Scientist: A methionine sits amid the helical surface our minibinder is modelled against, on a DUF1492 domain-containing protein.

The target sequence is: MTDYKTVKAWFQQCRDGAAAVKAQKQKIQRIRDAAEKCTQSLNGMPTGGSSGDKVGDAVARLDAEERELKQMEQRLALLKMNATCRAYTGAVDPETVRQGDCIRMFYIESKHQPAIVEALGLCENSEVSKIIRRGCERLALLWDTLE

The starting binder is: MPDRALITLEDLIELYRKAPRQVEGLEDAGTIKDIEELFERLGKKEKYTASEAAQAVFSVFARDVQENGPSEDMEELFYAFFRELVKIRARLLR

Predicted starting complex, target first:
């Protein structure tokens, strides 16, 4: 039987995926910065004619890492779109719509709870956690019917 | 149980036309065909539940991502469109 913790863990993949994409972008930027520094050192001190190999290696590495990023972004985009549909499944009144809103903002948009409180006009952070739990409990009851 | 909120095909087309205005820098020429393809899959009803409309939107954007790869513009358009669907449904249920 699916419980609300299983539903939460499933939605957590969106936050984990977003963090992984961010880390990959930072990795690519570090590689670009290193390649620029290498190009600058070539101006003054050739060391045996392999300078083109170093630039070519950096370009090839960047191409590989950018392809990985696109694959990660594709997987994440599909997950987030599916998660959005799941978050609002069966949302038929203002309360269940608010459950979808909190799940979307927290898991899919990776917002922290104070931002959700402000956006929705809620009283406090613990209200966000309670709304998310109620939403995940509702979704757990129908979880096996979702695609 | 809640009232049924029904969304017309014209409402969905209007949302598609309006949603790009909510996405900064988006200039979109191709998404009307994507919406029409989804409604072919839904049997071209005059009216949809919010859940049927959400599934239609998801199916087209997911297919586009699978065939053409991810695009920040298309992802933001999906979320803009979906937020408008949710607002319409909430308004109809008041």
């Amino acid at each position: 039987m699916t419980d609300y913790k299983t539903v939460k863990a499933w939605f957590q993949q969106c936050r984990d995926g977003a963090a992984a994409v961010k880390a990959q972008k930072q990795k690519i930027q570090r590689i670009r910065d290193a390649a620029e520094k290498c190009t600058q050192s070539l101006n003054g001190m050739p060391t045996g004619g392999s300078s083109g190999d170093k630039v070519g290696d950096a370009v090839a590495r960047l191409d590989a890492e950018e392809r990985e990023l696109k694959q990660m972004e594709q997987r994440l985009a599909l997950l987030k779109m599916n998660a959005t549909c799941r978050a609002y499944t069966g949302a038929v009144d203002p309360e269940t719509v608010r459950q979808g809103d909190c799940i979307r903002m927290f898991y899919i948009e990776s917002k922290h709870q104070p931002a959700i409180v402000e956006a929705l006009g809620l009283c406090e952070n613990s209200e966000v956690s309670k709304i998310i739990r109620r939403g995940c409990e509702r979704l757990a009851l129908l979880w096996d019917t979702l695609e | 149980m809640p009232d049924r909120a029904l969304i017309t095909l014209e409402d969905l087309i209007e949302l598609y036309r309006k949603a790009p205005r909510q996405v900064e820098g988006l200039e979109d020429a191709g998404t009307i065909k994507d919406i029409e393809e989804l409604f072919e899959r839904l049997g071209k009803k005059e009216k949809y539940t919010a859940s049927e409309a959400a599934q239609a939107v998801f199916s087209v954007f997911a297919r586009d991502v699978q065939e053409n790869g991810p695009s920040e513009d298309m992802e933001e358009l999906f979320y803009a469109f979906f937020r408008e669907l949710v607002k319409i449904r909430a308004r109809l249920l008041r």

Colleague: That is the target's Met81, and the binder's third and fourth helices lie around it. All the structures and binding changes here come from computation, not measurement.

Scientist: How does the mutant with phenylalanine in place of Glu75 and histidine in place of Val86 compare with the starting binder?

Colleague: It is predicted to bind more weakly. On the binder's fourth helix, Glu75 only grazes target Ala77, Lys80 and Met81, while Val86 rests against target Tyr88 and Val97. The mutant cannot be placed reliably. Polar histidine may suit that hydrophobic patch poorly, but either replacement could be responsible.

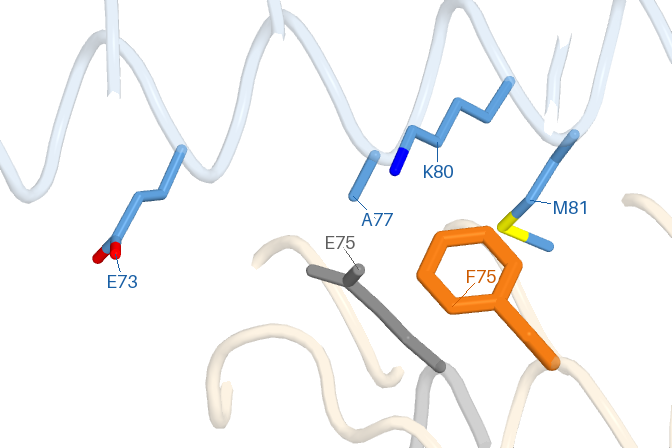
Phenylalanine (orange) in place of Glu75 (gray), with target Glu73, Ala77, Lys80 and Met81 in blue. In every panel, a dashed line is a polar contact in that particular model; the text counts only contacts that most of the models share.

Scientist: What is the verdict on lysine in place of Pro70 with glycine in place of Phe78?

Colleague: Looser, by prediction. Pro70, in a binder loop, meets target Glu73 and Gln74, and Phe78, on the fourth helix, covers target Met81 and Thr84. No dependable arrangement emerges for the mutant. Glycine removes the ring, and both replacements could make the backbone floppier.

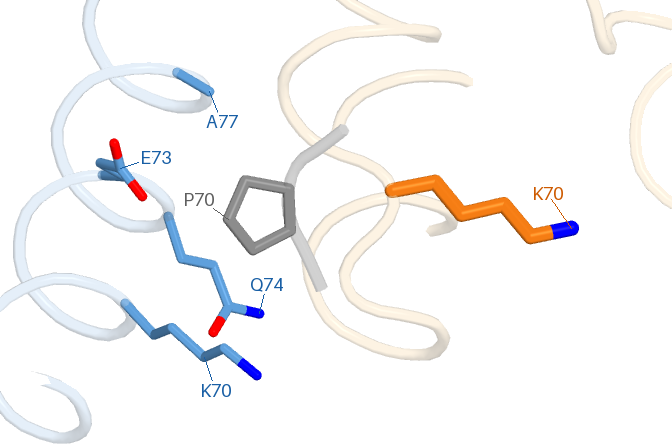
Lysine in place of binder Pro70, with the target's Lys70, Glu73, Gln74 and Ala77.

Scientist: Does aspartate in place of Val65, with methionine in place of Gln66, cost us anything?

Colleague: Yes, predicted binding drops. Both original residues, on the third helix, touch target Leu78, and Val65 also reaches Met81. The mutant's position is uncertain, though a charge against those greasy side chains is a plausible liability.

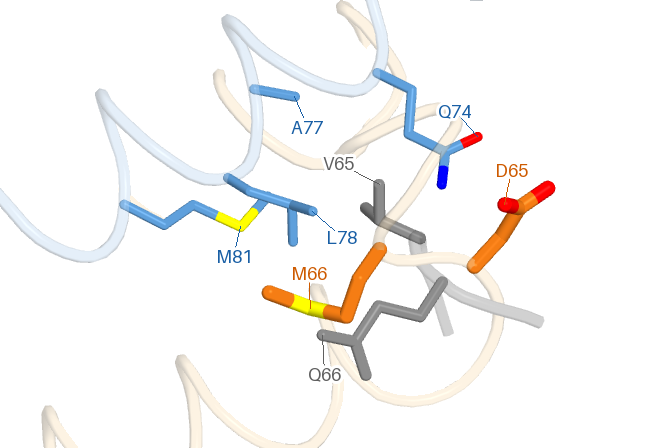
Aspartate in place of Val65 and methionine in place of Gln66, overlaid on the earlier pose, with target Gln74, Ala77, Leu78 and Met81.

Scientist: Is the mutant with valine in place of Ala90 going to bind worse?

Colleague: No, it is expected to bind better. Ala90, on the fourth helix, has no consistent partner, whereas valine reaches Val92 and Asp93 in a target loop. Its extra methyl groups probably bridge a small gap. This replaces the start as the working design.

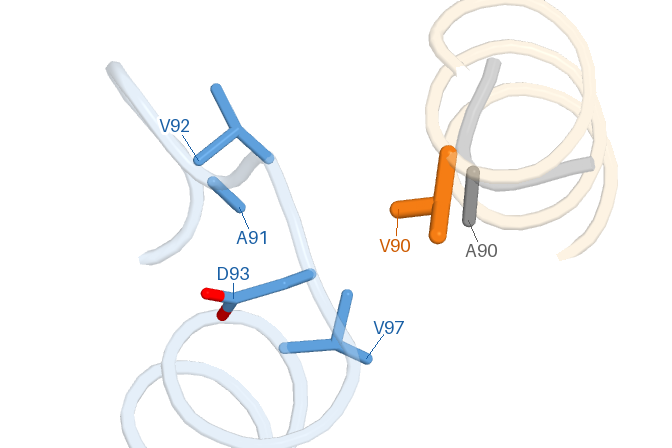
Valine in place of Ala90, with the old binder overlaid on the new pose beside target Ala91, Val92, Asp93 and Val97.

Scientist: How does leucine in place of Phe78 compare with the working design?

Colleague: It binds far more weakly in the prediction. Phenylalanine lies over target Met81 and Thr84, and with leucine the binder finds no convincing fit. Since leucine is also hydrophobic, the ring's size and flat face seem to matter.

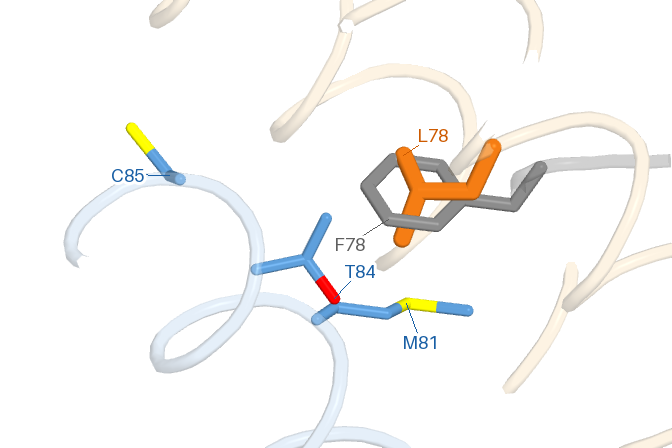
Leucine in place of Phe78, with target Met81, Thr84 and Cys85.

Scientist: And leucine in place of both Phe78 and Phe82: tighter, looser or the same?

Colleague: Much looser, as modelled, again without a trustworthy placement. Phe82, one helical turn along, normally contacts target Thr84, Cys85 and Tyr88. Replacing Phe78 alone is already very damaging, so this says little about Phe82 itself.

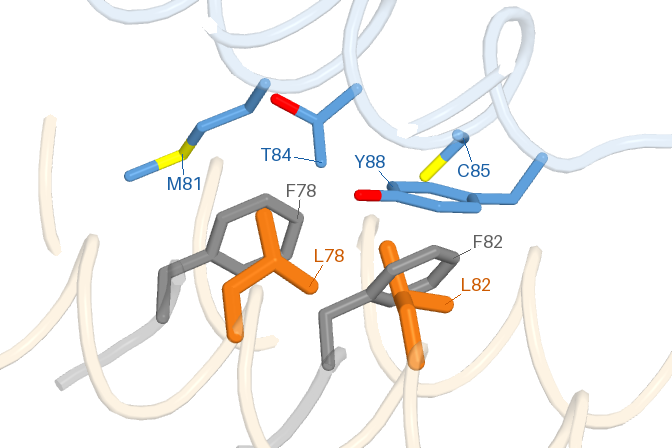
Leucine in place of Phe82 and Phe78, with target Met81, Thr84, Cys85 and Tyr88.

Scientist: Do we lose anything with tyrosine in place of Val65?

Colleague: Yes, a great deal of predicted binding. Valine nestles against target Leu78 and Met81. The mutant's contacts cannot be established, but the likely reading is that a bulky ring lacks room there.

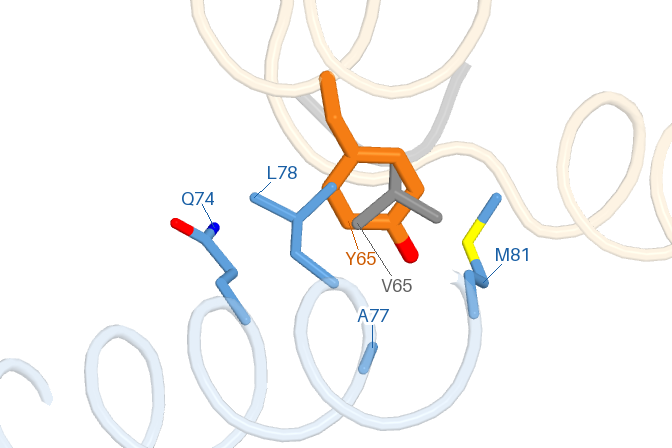
Tyrosine in place of Val65, with target Gln74, Ala77, Leu78 and Met81.

Scientist: Is binding worse with tyrosine in place of Phe82 and asparagine in place of Arg83?

Colleague: Yes, it is computed to be worse. Tyrosine keeps the ring's contacts with target Thr84, Cys85 and Tyr88. Next door, asparagine removes a positive charge near target Arg104 but finds no lasting partner. Binder Tyr79 also loses target Ile108, and binder Val90 loses Asp93, so disturbed packing may outweigh any relief from repulsion.

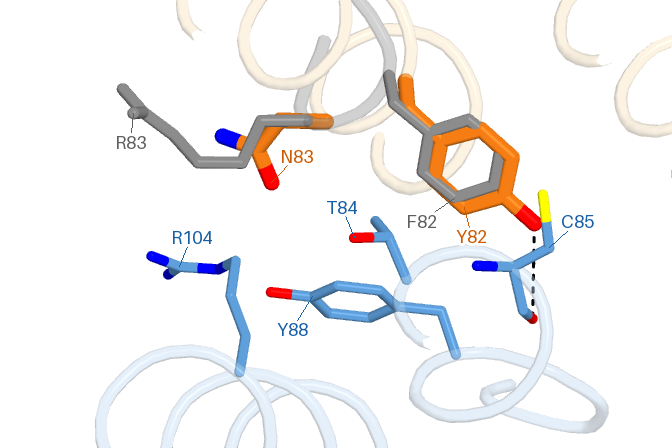
Tyrosine in place of Phe82 and asparagine in place of Arg83, with target Thr84, Cys85, Tyr88 and Arg104.

Scientist: Describe the mutant with glutamate in place of Pro2 and leucine in place of Glu75.

Colleague: It is predicted to bind more tightly. In the working design Glu75 forms a salt bridge with target Lys80, which leucine trades for contact with Ala77. Binder Tyr79 gains target Arg104 and Glu109, while binder Val65 shifts from Met81 to Ala77. Position 2, in a loop, engages the target in neither form. Nonpolar packing around the small alanine is the likelier explanation, although leucine is not tried alone. Both replacements carry forward.

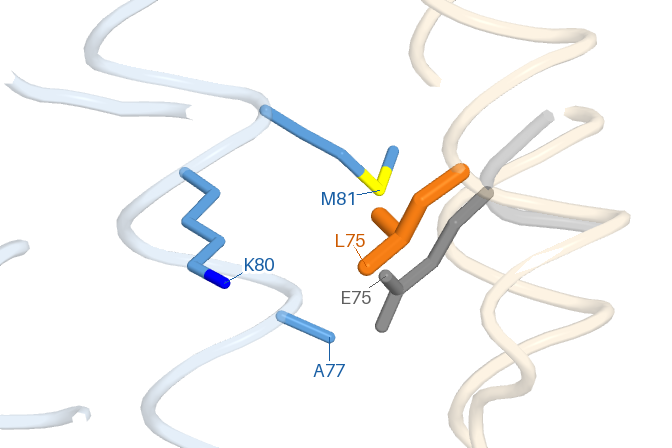
Leucine in place of Glu75, with target Ala77, Lys80 and Met81.

Scientist: Your verdict on arginine in place of Gln66 and glutamine in place of Val86?

Colleague: Looser, the prediction says. Position 66 exchanges a backbone hydrogen bond with target Gln74 for packing against Leu78. Glutamine at 86 keeps target Tyr88 and adds Val97, and binder Leu75 reaches Met81. However, binder Val65, Arg83 and Val90 lose their packing against target Ala77, Asp101 and Val92, respectively. The longer side chains may nudge their neighbours out of position.

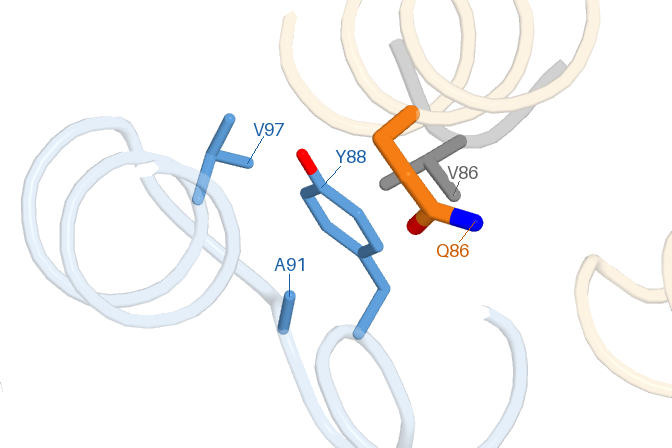
Glutamine in place of Val86, with target Tyr88, Ala91 and Val97.

Scientist: Is there a cost to arginine in place of Ala54 with tyrosine in place of Phe58?

Colleague: No, modelled binding improves. Both sit on the third helix, where position 54 has no stable target contact before or after. Phe58 touches target Met81, Asn82 and Cys85, while tyrosine retains only Met81 and Cys85, and binder Val65 lets go of Ala77. The contacts don't explain the gain, and neither replacement can take sole credit. Both join the working design.

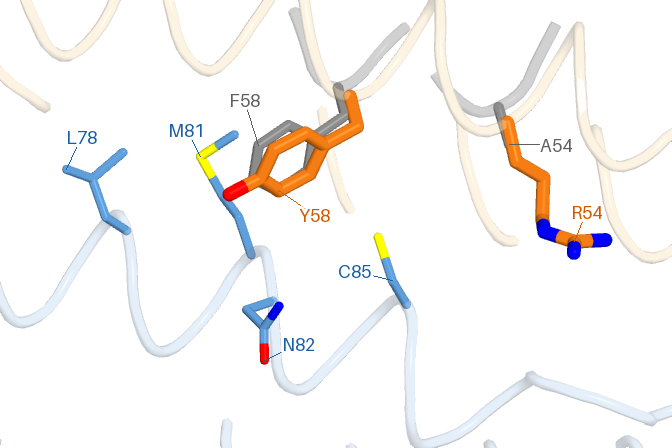
Tyrosine in place of Phe58 and arginine in place of Ala54, with target Leu78, Met81, Asn82 and Cys85.

Scientist: Will threonine in place of both Pro70 and Phe82 make binding worse?

Colleague: Yes, worse is the prediction. Pro70 now spans target Glu73, Gln74 and Ala77, and threonine keeps only Ala77. At 82, threonine holds target Thr84 but gives up Cys85. Binder Phe61 picks up Met81 and Phe78 picks up Cys85, apparently too little to make up for the lost packing.

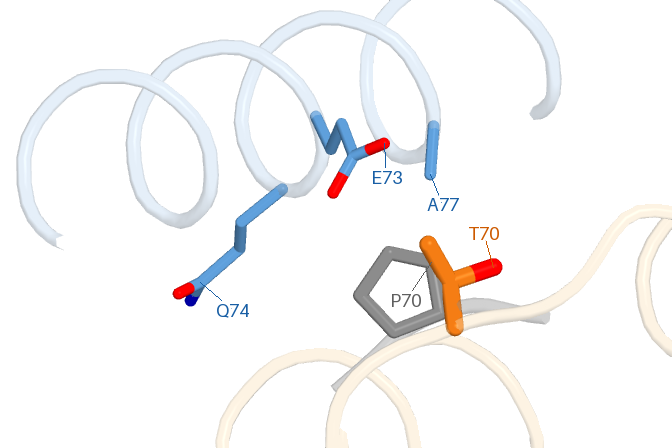
Threonine in place of Pro70, with target Glu73, Gln74 and Ala77.

Scientist: How does the mutant with leucine in place of Lys45 bind?

Colleague: More weakly than the working design, as computed. Neither side chain at this loop position holds on to the target, and binder Leu75 actually gains target Met81. The contacts leave this loss unexplained.

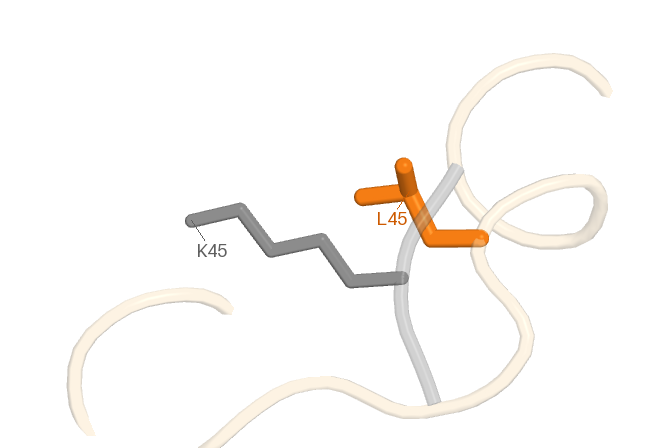
Leucine in place of Lys45, with no target residue near enough to draw.

Scientist: Tighter, looser or the same for leucine in place of Ile13 with glutamine in place of Val86?

Colleague: Predicted to be far looser. Position 13, on the first helix, has no regular target partner either way, and glutamine touches target Tyr88 as valine does. Although binder Phe61 gains Met81, binder Arg83 loses its packing and salt bridge with target Asp101, and Val90 parts from Val92. Both mutants with glutamine at 86 lose packing at these spots, which casts suspicion on it without isolating it.

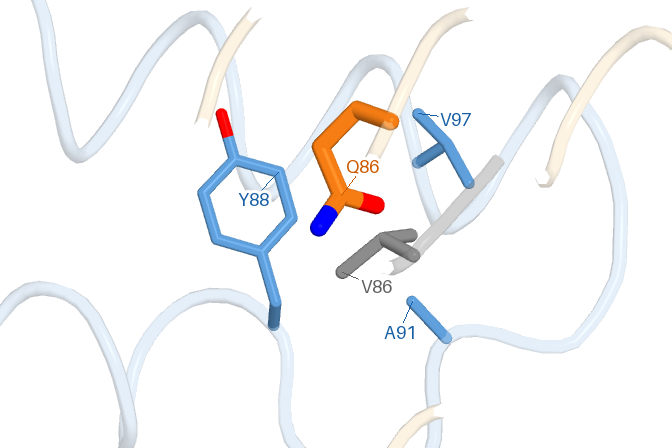
Glutamine in place of Val86, beside target Tyr88, Ala91 and Val97.

Scientist: Does arginine in place of Tyr58 cost anything?

Colleague: Yes, binding is expected to fall. Tyrosine lies against target Met81 and Cys85. Arginine keeps Cys85 and hydrogen bonds to Asn82 but leaves Met81, which binder Phe61, Val65 and Leu75 now touch. An aromatic face probably suits those sulfur-containing side chains better than a flexible, charged one does.

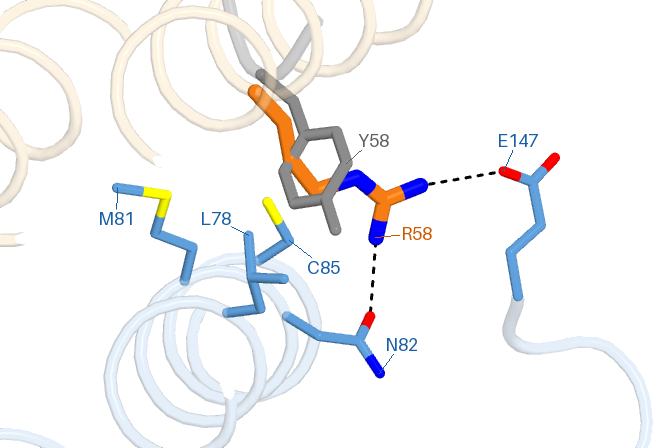
Arginine in place of Tyr58, with target Leu78, Met81, Asn82, Cys85 and Glu147.

Scientist: Which design comes out best overall?

Colleague: The one with glutamate in place of Pro2, arginine in place of Ala54, tyrosine in place of Phe58, leucine in place of Glu75 and valine in place of Ala90. It is predicted to bind far better than the start, and its interface is modelled with confidence.

Its sequence is: MEDRALITLEDLIELYRKAPRQVEGLEDAGTIKDIEELFERLGKKEKYTASEARQAVYSVFARDVQENGPSEDMLELFYAFFRELVKIRVRLLR

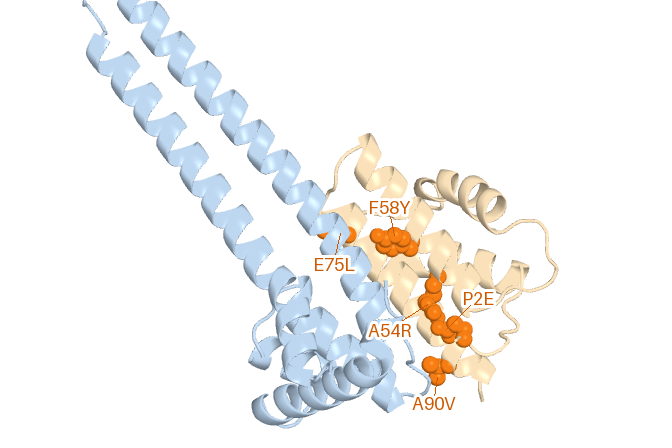
The final complex, with the target pale blue, the binder pale orange and side chains that differ from the start as orange spheres.

Scientist: So what does this target want from a binder?

Colleague: The predictions favor aromatic rings at binder positions 58, 78 and 82, covering target Met81, Thr84 and Cys85, with the clearest case for Phe78. On one side, they favor compact Val65 against target Leu78, with Pro70 and Leu75 around target Ala77. On the other, binder Val86 meets target Tyr88, and binder Val90 and Leu93 extend the nonpolar surface to target Val92. Binder Tyr79 adds packing around target Ile108, and Arg83 pairs with target Asp101.

They argue against shrinking Phe78, putting a bulky ring at 65 or using arginine at 58. Polar side chains at 65, 82 and 86, or giving up Pro70, also look unfavorable, though that evidence comes mostly from paired replacements.